The target was a DUF7736 domain-containing protein from Enterobacterales.

Target sequence: MKKLTPQQCIILTGFTGILHGEFEWFHEDLEKRLGREVQTSELGYPEFMQACRRLYEEEFNNLMPD

Starting minibinder: SDEKIEFMELIIENIIERLKNVPWLVEDPEIEKKVKELKENRDDSEKARKIIEEISDYLIEEYGSGFLFPKDITAQIRKKHLISLAQ

This is the structural model for those sequences.
């Protein structure tokens, strides 16, 4: 069975909100994209999740088959 | 191509596995319904993407957070948001 790559896991986590792979992979990538530290409590706000979804949406669409 | 269908199956199985690690979600019939819809549409990437978005929106609306992390941090964050929304 194929496994998701770390980058695929990060993209899926950011778009779906469901953790794939390691939390630290997603957390570090998110901080890099936002250019700041991200507190775990921020992940509990719906508006923040929606922002994360927008950050990862294009890459998620590129993962999906046409 | 069959490779794209296999990739969609991998995504779906991973989502199902992660949802099963959140005890309160295994009792949510709407999540079960959406997972079934996702499986039924795995060969239509546009519909599958839409269903994944619907699952995410549902988690935000019903549980106050779209993130499901298996660590204690995630569980406590979601409990706090459910309590806050109930107020």
């Amino acid at each position: 069975m194929k496994k998701l790559t770390p980058q695929q896991c990060i993209i899926l986590t950011g778009f779906t909100g469901i953790l794939h792979g390691e939390f630290e992979w997603f957390h570090e990538d998110l901080e890099k994209r936002l250019g700041r530290e991200v507190q775990t409590s921020e992940l509990g706000y719906p508006e923040f999740m929606q922002a994360c979804r927008r950050l990862y949406e294009e890459e998620f669409n590129n993962l999906m088959p046409d | 191509s069959d490779e794209k269908i296999e990739f969609m199956e991998l995504i779906i199985e991973n989502i199902i596995e992660r949802l099963k690690n959140v005890p309160w979600l295994v009792e949510d019939p709407e999540i079960e319904k959406k997972v079934k819809e996702l499986k039924e549409n795995r060969d239509d990437s546009e519909k599958a993407r839409k269903i994944i978005e619907e699952i995410s929106d549902y988690l935000i609306e019903e549980y106050g957070s779209g993130f499901l992390f298996p660590k204690d941090i995630t569980a406590q964050i979601r409990k706090k948001h459910l309590i806050s929304l109930a107020q």

Every structure and every effect on binding described here came from computation, not from experiment.

The first round tested K79L, in binder helix 5, where the lysine had no lasting contact with the target. Scoring suggested unchanged binding, and the starting design remained the parent sequence. The leucine found no partner either, so the charge it removed probably mattered little to the interface.

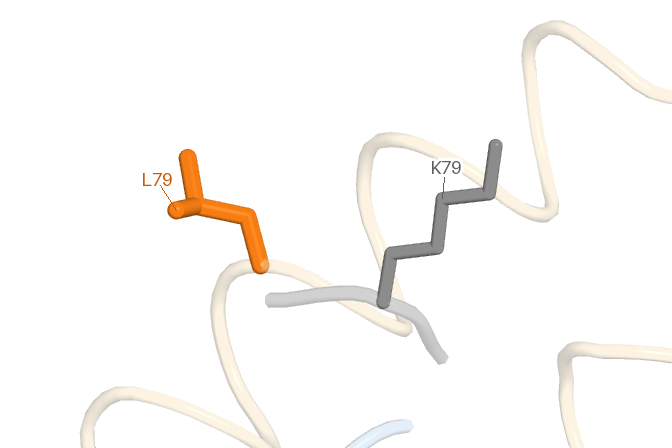
K79L, with the old side chain in gray laid onto the new pose and the new one in orange; target residues, blue elsewhere, are too distant to appear. These views use one predicted model apiece and draw its polar contacts as dashes; only those that persist from model to model count as bonds in the text.

The edit S45R, in helix 4, replaced a serine that rested against target P65 and hydrogen-bonded to its backbone. In the model it seemed inconsequential for binding and was not kept. The arginine preserved the hydrogen bond, reached target M64 and formed a salt bridge with target D66. An ion pair at a chain end may have been too exposed to add much.

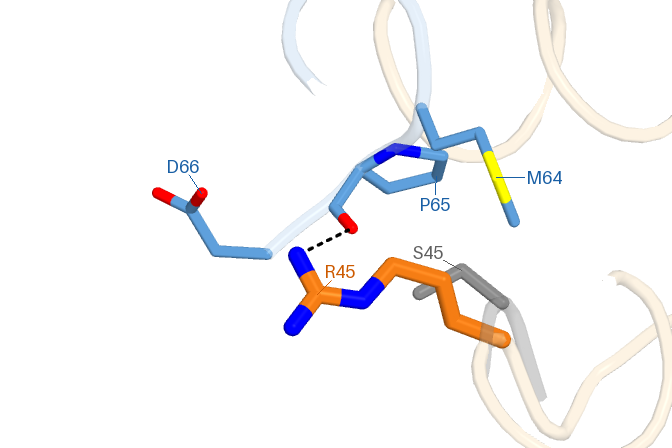
S45R beside target M64, P65 and D66.

In helix 1, K4E reversed the charge of a residue lying against target P65. The prediction was binding unaffected, and the parent sequence stood. Glutamate touched the same proline, suggesting a contact indifferent to the sign of the charge.

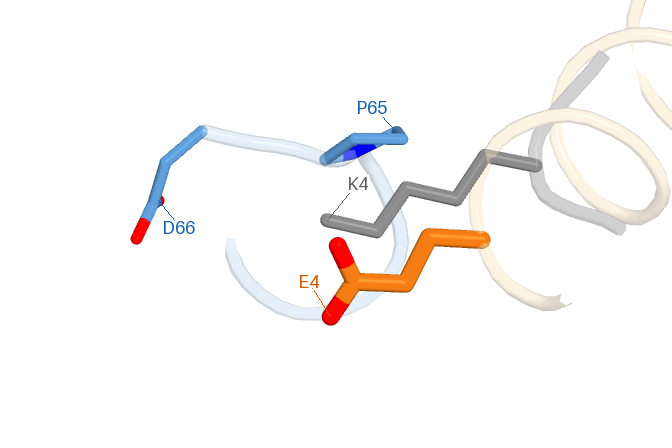
K4E with target P65 and D66.

The next round, R49A, shortened a helix 4 arginine that leaned on target M64. The calculation pointed to poorer binding, and the edit was dropped. The variant could not be placed reliably on the target, so its contacts were unknown. Alanine may simply have lacked the reach to cover this surface.

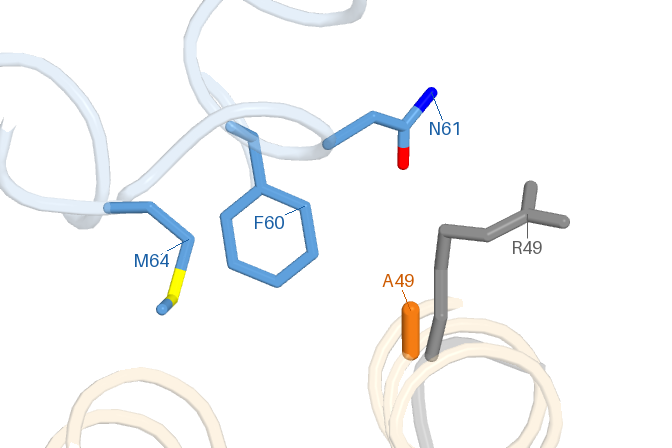
R49A near target F60, N61 and M64.

Three edits came together in N14H/I60F/R78H. Binder N14, in helix 1, had touched target L4; binder I60, in helix 4, had lain against target P46, M49 and Q50; and binder R78, in helix 5, had no regular partner. The combination appeared favorable to predicted binding and became the parent sequence.

The binder settled into a shifted pose. Its H14 spread across target M1, K3 and L4 and hydrogen-bonded to the backbone of target K2. Binder F60 kept target P46 and M49 but not Q50, while binder H78 stayed unengaged. A fuller hold on the target's N-terminal segment was a plausible cause, although no edit was tested alone.

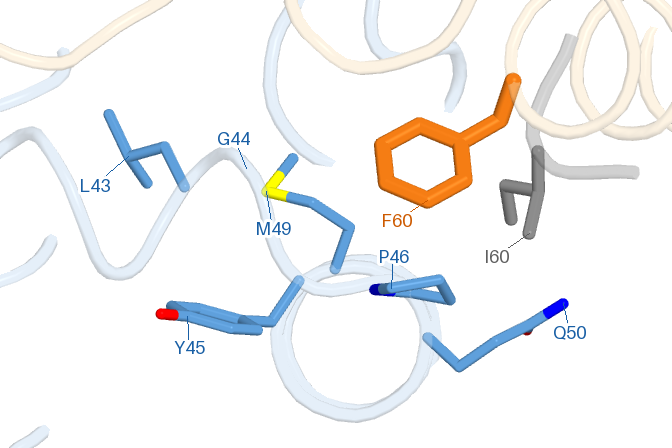
I60F among target L43, G44, Y45, P46, M49 and Q50.

L59Y changed a helix 4 leucine that sat against target I18. The computed verdict was much poorer binding, and leucine stayed. Tyrosine made no persistent contact with the target, and binder I15 parted from target L12. The larger, polar-tipped ring probably could not reproduce the fit between two aliphatic side chains.

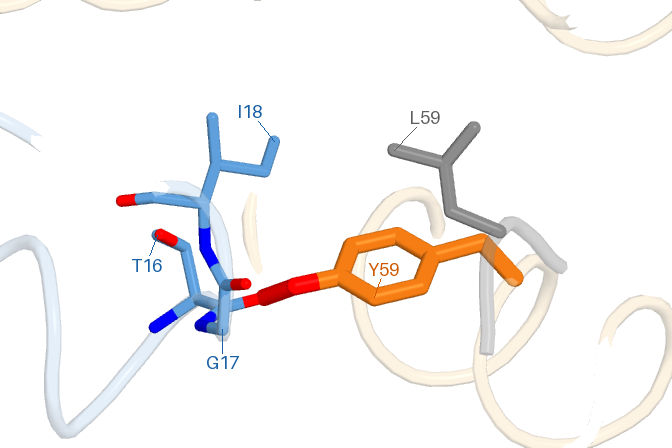
L59Y near target T16, G17 and I18.

One turn earlier in that helix, S56D replaced a serine that nestled against target T16 and hydrogen-bonded both to its backbone and to target R53. Scoring indicated far weaker binding, and the edit was discarded. Aspartate still touched T16 and formed a salt bridge with R53, but the backbone bond was gone. A carboxylate cannot donate a hydrogen bond as a hydroxyl does, and fitting a larger, charged group here likely cost more than the ion pair returned.

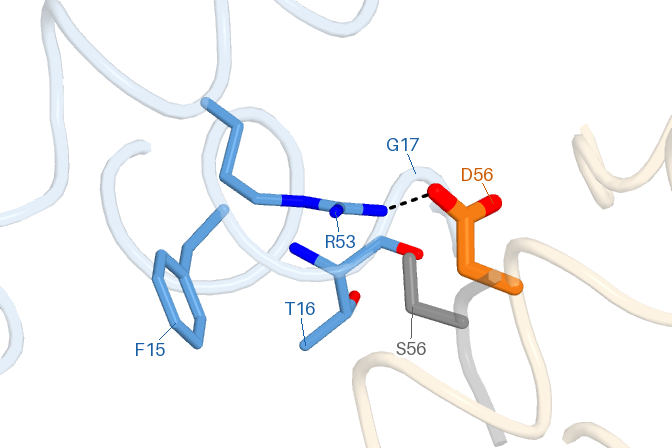
S56D with target F15, T16, G17 and R53.

F7W/S56L/S65N/I77M altered the same serine along with three other sites. Binder F7, in helix 1, had contacted target Q8, L63 and P65; binder loop residue S65 had grazed target L43; and binder I77, in helix 5, had no stable contact. Modelled in the parent sequence, the set seemed unfavorable to binding and was left behind.

Binder W7 lacked the contact with target L63, while binder N65 reached target G44 and P46, and binder M77 met target L43 and G44. The leucine at 56 touched target F15, T16 and R53 without either of the serine's hydrogen bonds, and binder L59 and F60 lost target I18 and M49, respectively. Bulk at 56 may have propped the helix away, though the other edits could have contributed.

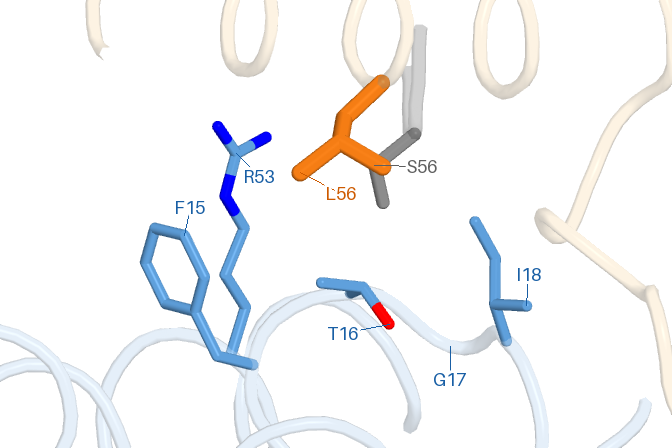
S56L beside target F15, T16, G17, I18 and R53.

R49K/S56G/I83F followed. In the parent sequence, binder R49 formed a salt bridge with target E57, touched target F60 and hydrogen-bonded to target N61. Binder S56 linked target T16 and R53, and binder I83, in helix 5, was unengaged. The forecast was essentially unaltered binding, and none of the edits was adopted. Lysine preserved the salt bridge and hydrogen bond, whereas glycine only brushed the serine's partners. Unless the edits offset one another, smallness at 56 mattered more than hydrogen bonding.

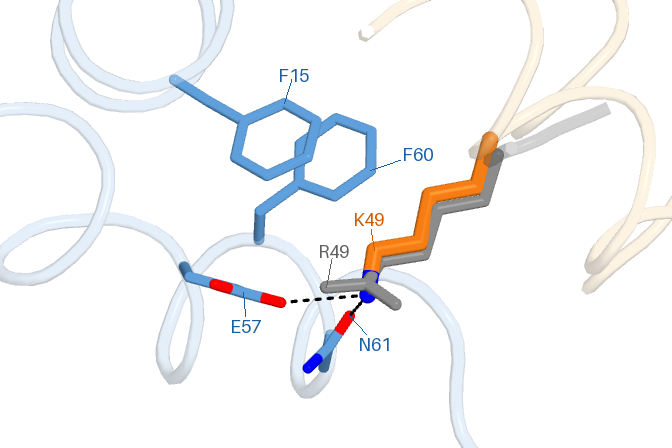
R49K with target F15, E57, F60 and N61.

R49Q/S56I/F69T revisited that arginine and serine and also changed binder F69, a loop residue resting on target L19, F23 and L43. The computation suggested reduced binding, so the parent sequence was retained. In an altered pose, glutamine kept the bond to target N61 but had no salt bridge, isoleucine made no hydrogen bonds, and threonine reached only target L19. Binder L59 and F60 lost the same contacts as in the set containing S56L. That again hinted at crowding, but the missing aromatic ring or positive charge could also have been responsible.

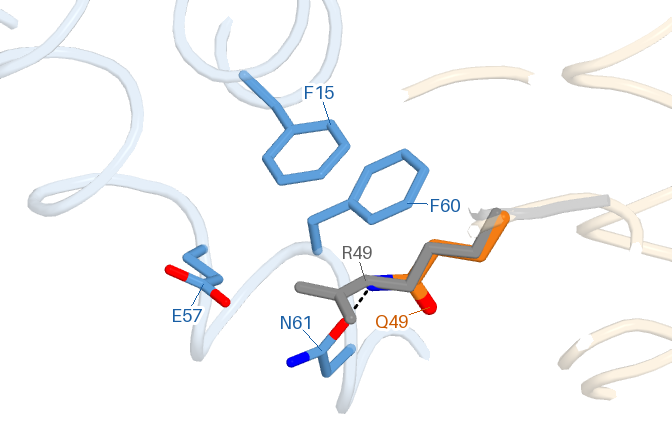
R49Q with target F15, E57, F60 and N61.

The next round combined E53S/F60I/Q76Y/I83F. Binder E53, in helix 4, had touched target F15 while lying near the like-charged target E57. Binder F60 had covered target P46 and M49, and the two helix 5 residues had no consistent partners. The set appeared to benefit modelled binding and was carried forward.

The pose moved again. Binder S53 made a backbone hydrogen bond with target R53, the restored isoleucine held target P46 and M49, and binder Y76 and F83 stayed out of the interface. Relief of charge repulsion was a reasonable explanation, though it was not isolated from the other changes.

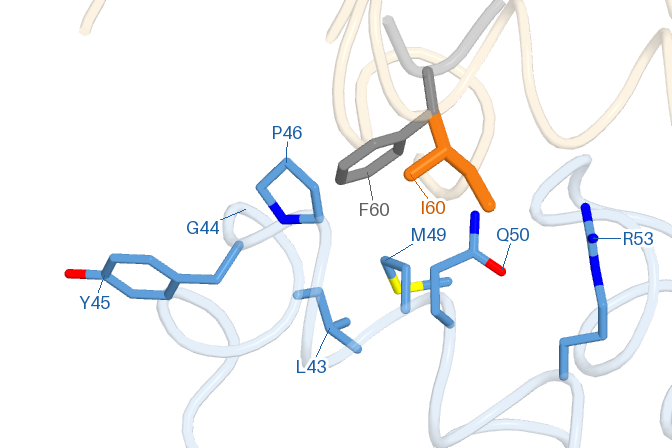
F60I among target L43, G44, Y45, P46, M49, Q50 and R53.

E46K reversed the charge of a helix 4 residue that had no sustained contact with the target. The predicted result was no real change in binding, and glutamate was kept. Lysine was equally unattached, presumably too far from the target for its charge to count.

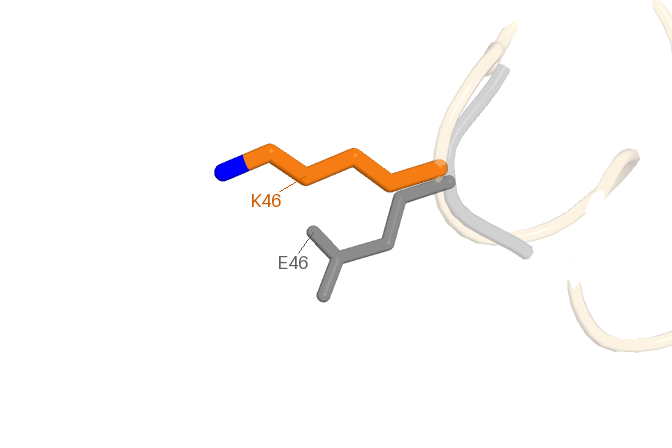
E46K, with no target residue near enough to be shown.

R18H replaced a helix 1 arginine that lay along target I18 and H20 and hydrogen-bonded to the backbone of target L19. Scoring implied poorer binding, and the edit was rejected. Histidine retained only the contact with I18. Its shorter side chain probably could not carry a hydrogen-bond donor as far as the backbone of this target loop.

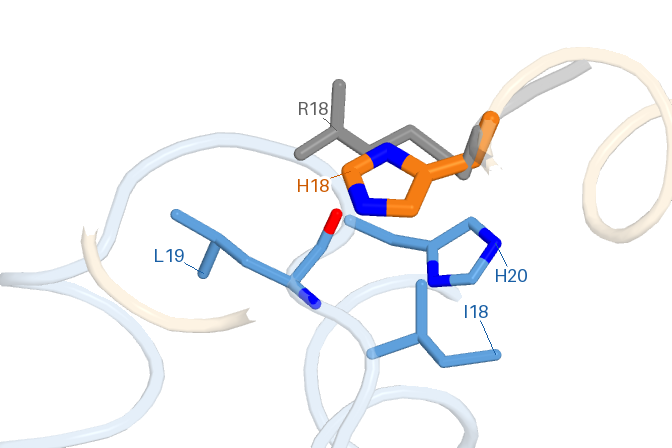
R18H beside target I18, L19 and H20.

S45A removed the hydroxyl from the serine that touched target P65 and bonded to its backbone. This seemed detrimental to computed binding, and serine remained. Alanine still met the proline but lost the hydrogen bond, and another between binder D57 and target Q50 also disappeared. Since arginine had kept the P65 bond and been tolerated earlier, the position appeared to need a donor more than a particular size.

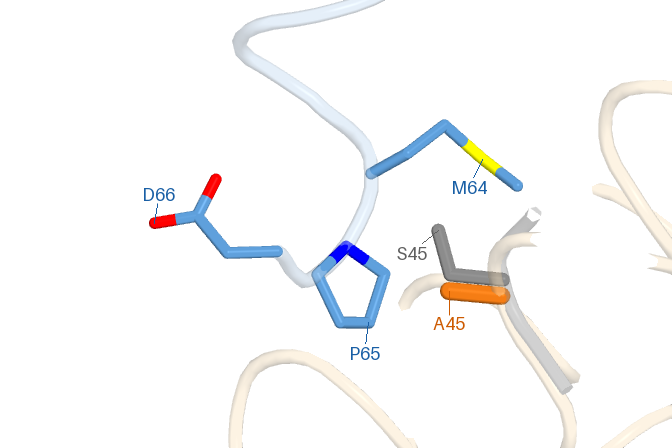
S45A with target M64, P65 and D66.

F7L exchanged the helix 1 phenylalanine, by then touching target Q8 and L63, for a smaller hydrophobic residue. The prediction came out as improved binding, and the edit entered the parent sequence. Leucine kept only target L63 and gained nothing, so the contacts did not explain the benefit. It may have fitted with less strain than the rigid ring.

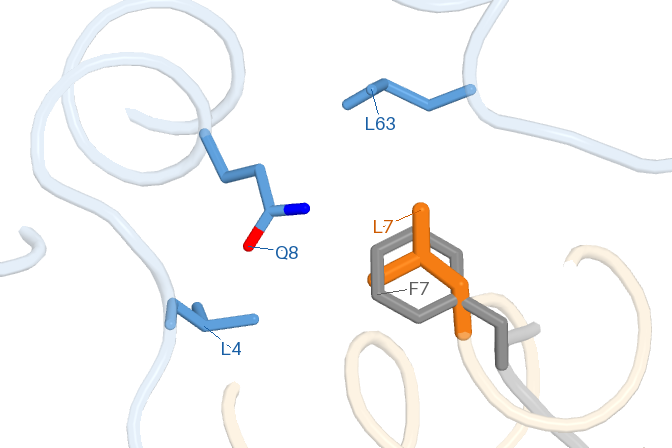
F7L near target L4, Q8 and L63.

R49K was then tried alone, with the arginine now lying on target M64 and hydrogen-bonding to the backbone of target P65. The calculation indicated much the same binding, and arginine was retained. Lysine kept the methionine contact without the hydrogen bond. Taken with the alanine and glutamine variants, this suggested that a long, positive side chain mattered more than that particular bond.

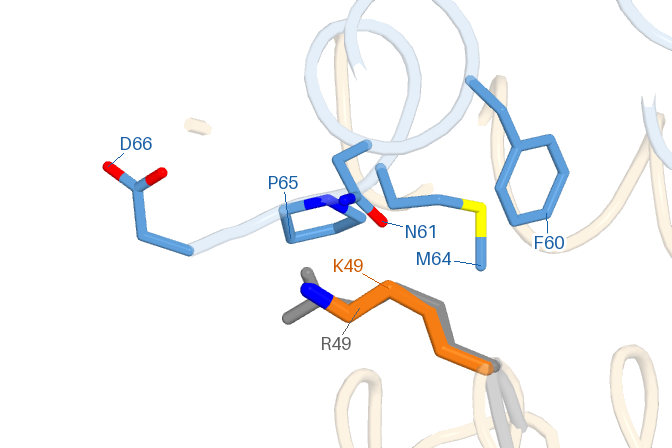
R49K with target F60, N61, M64, P65 and D66.

The best design carried F7L/N14H/E53S/Q76Y/R78H/I83F, with position 60 back at its original isoleucine. It was predicted to bind far better than the starting minibinder, and its interface was modelled with confidence.

Final minibinder: SDEKIELMELIIEHIIERLKNVPWLVEDPEIEKKVKELKENRDDSEKARKIISEISDYLIEEYGSGFLFPKDITAYIHKKHLFSLAQ

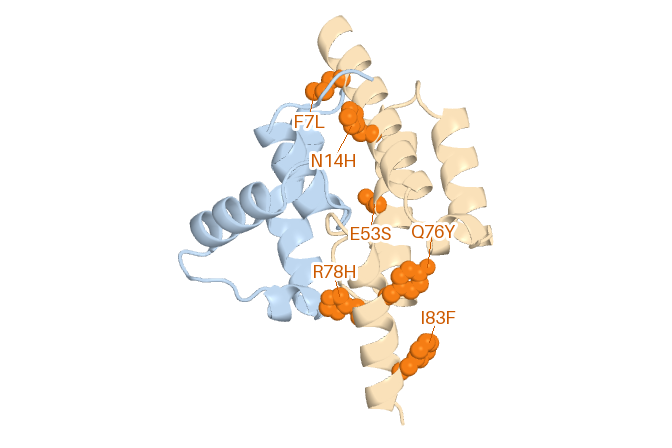
The final complex, with the target in pale blue, the binder in pale orange and the side chains that differ from the start as orange spheres.

Overall, the predictions favored a binder that combined moderately sized hydrophobic side chains with hydrogen bonds to the backbone of the target's loops and ends. In helix 1, that meant leucine at 7 against target L63 and arginine at 18 reaching target L19; histidine at 14, bonded to target K2, was supported only as part of a set. In helix 4, it meant a donor at 45 for target P65, a long basic residue at 49, a small residue at 56 against target T16, and leucine at 59 on target I18. Hydrophobic residues at binder 60, 67 and 69 covered target F23, F26, P46 and M49, and binder D57 paired with target R53, though none of these was tested singly.

The changes to avoid, by the same predictions, were above all aspartate at 56 and tyrosine at 59, followed by histidine at 18 and alanine at 45 or 49. Bulk at 56, a small polar residue at 69 and an acid at 53 near target E57 were suspect on less direct evidence. Changing the charge at binder 4, 46 or 79 offered no expected gain in binding.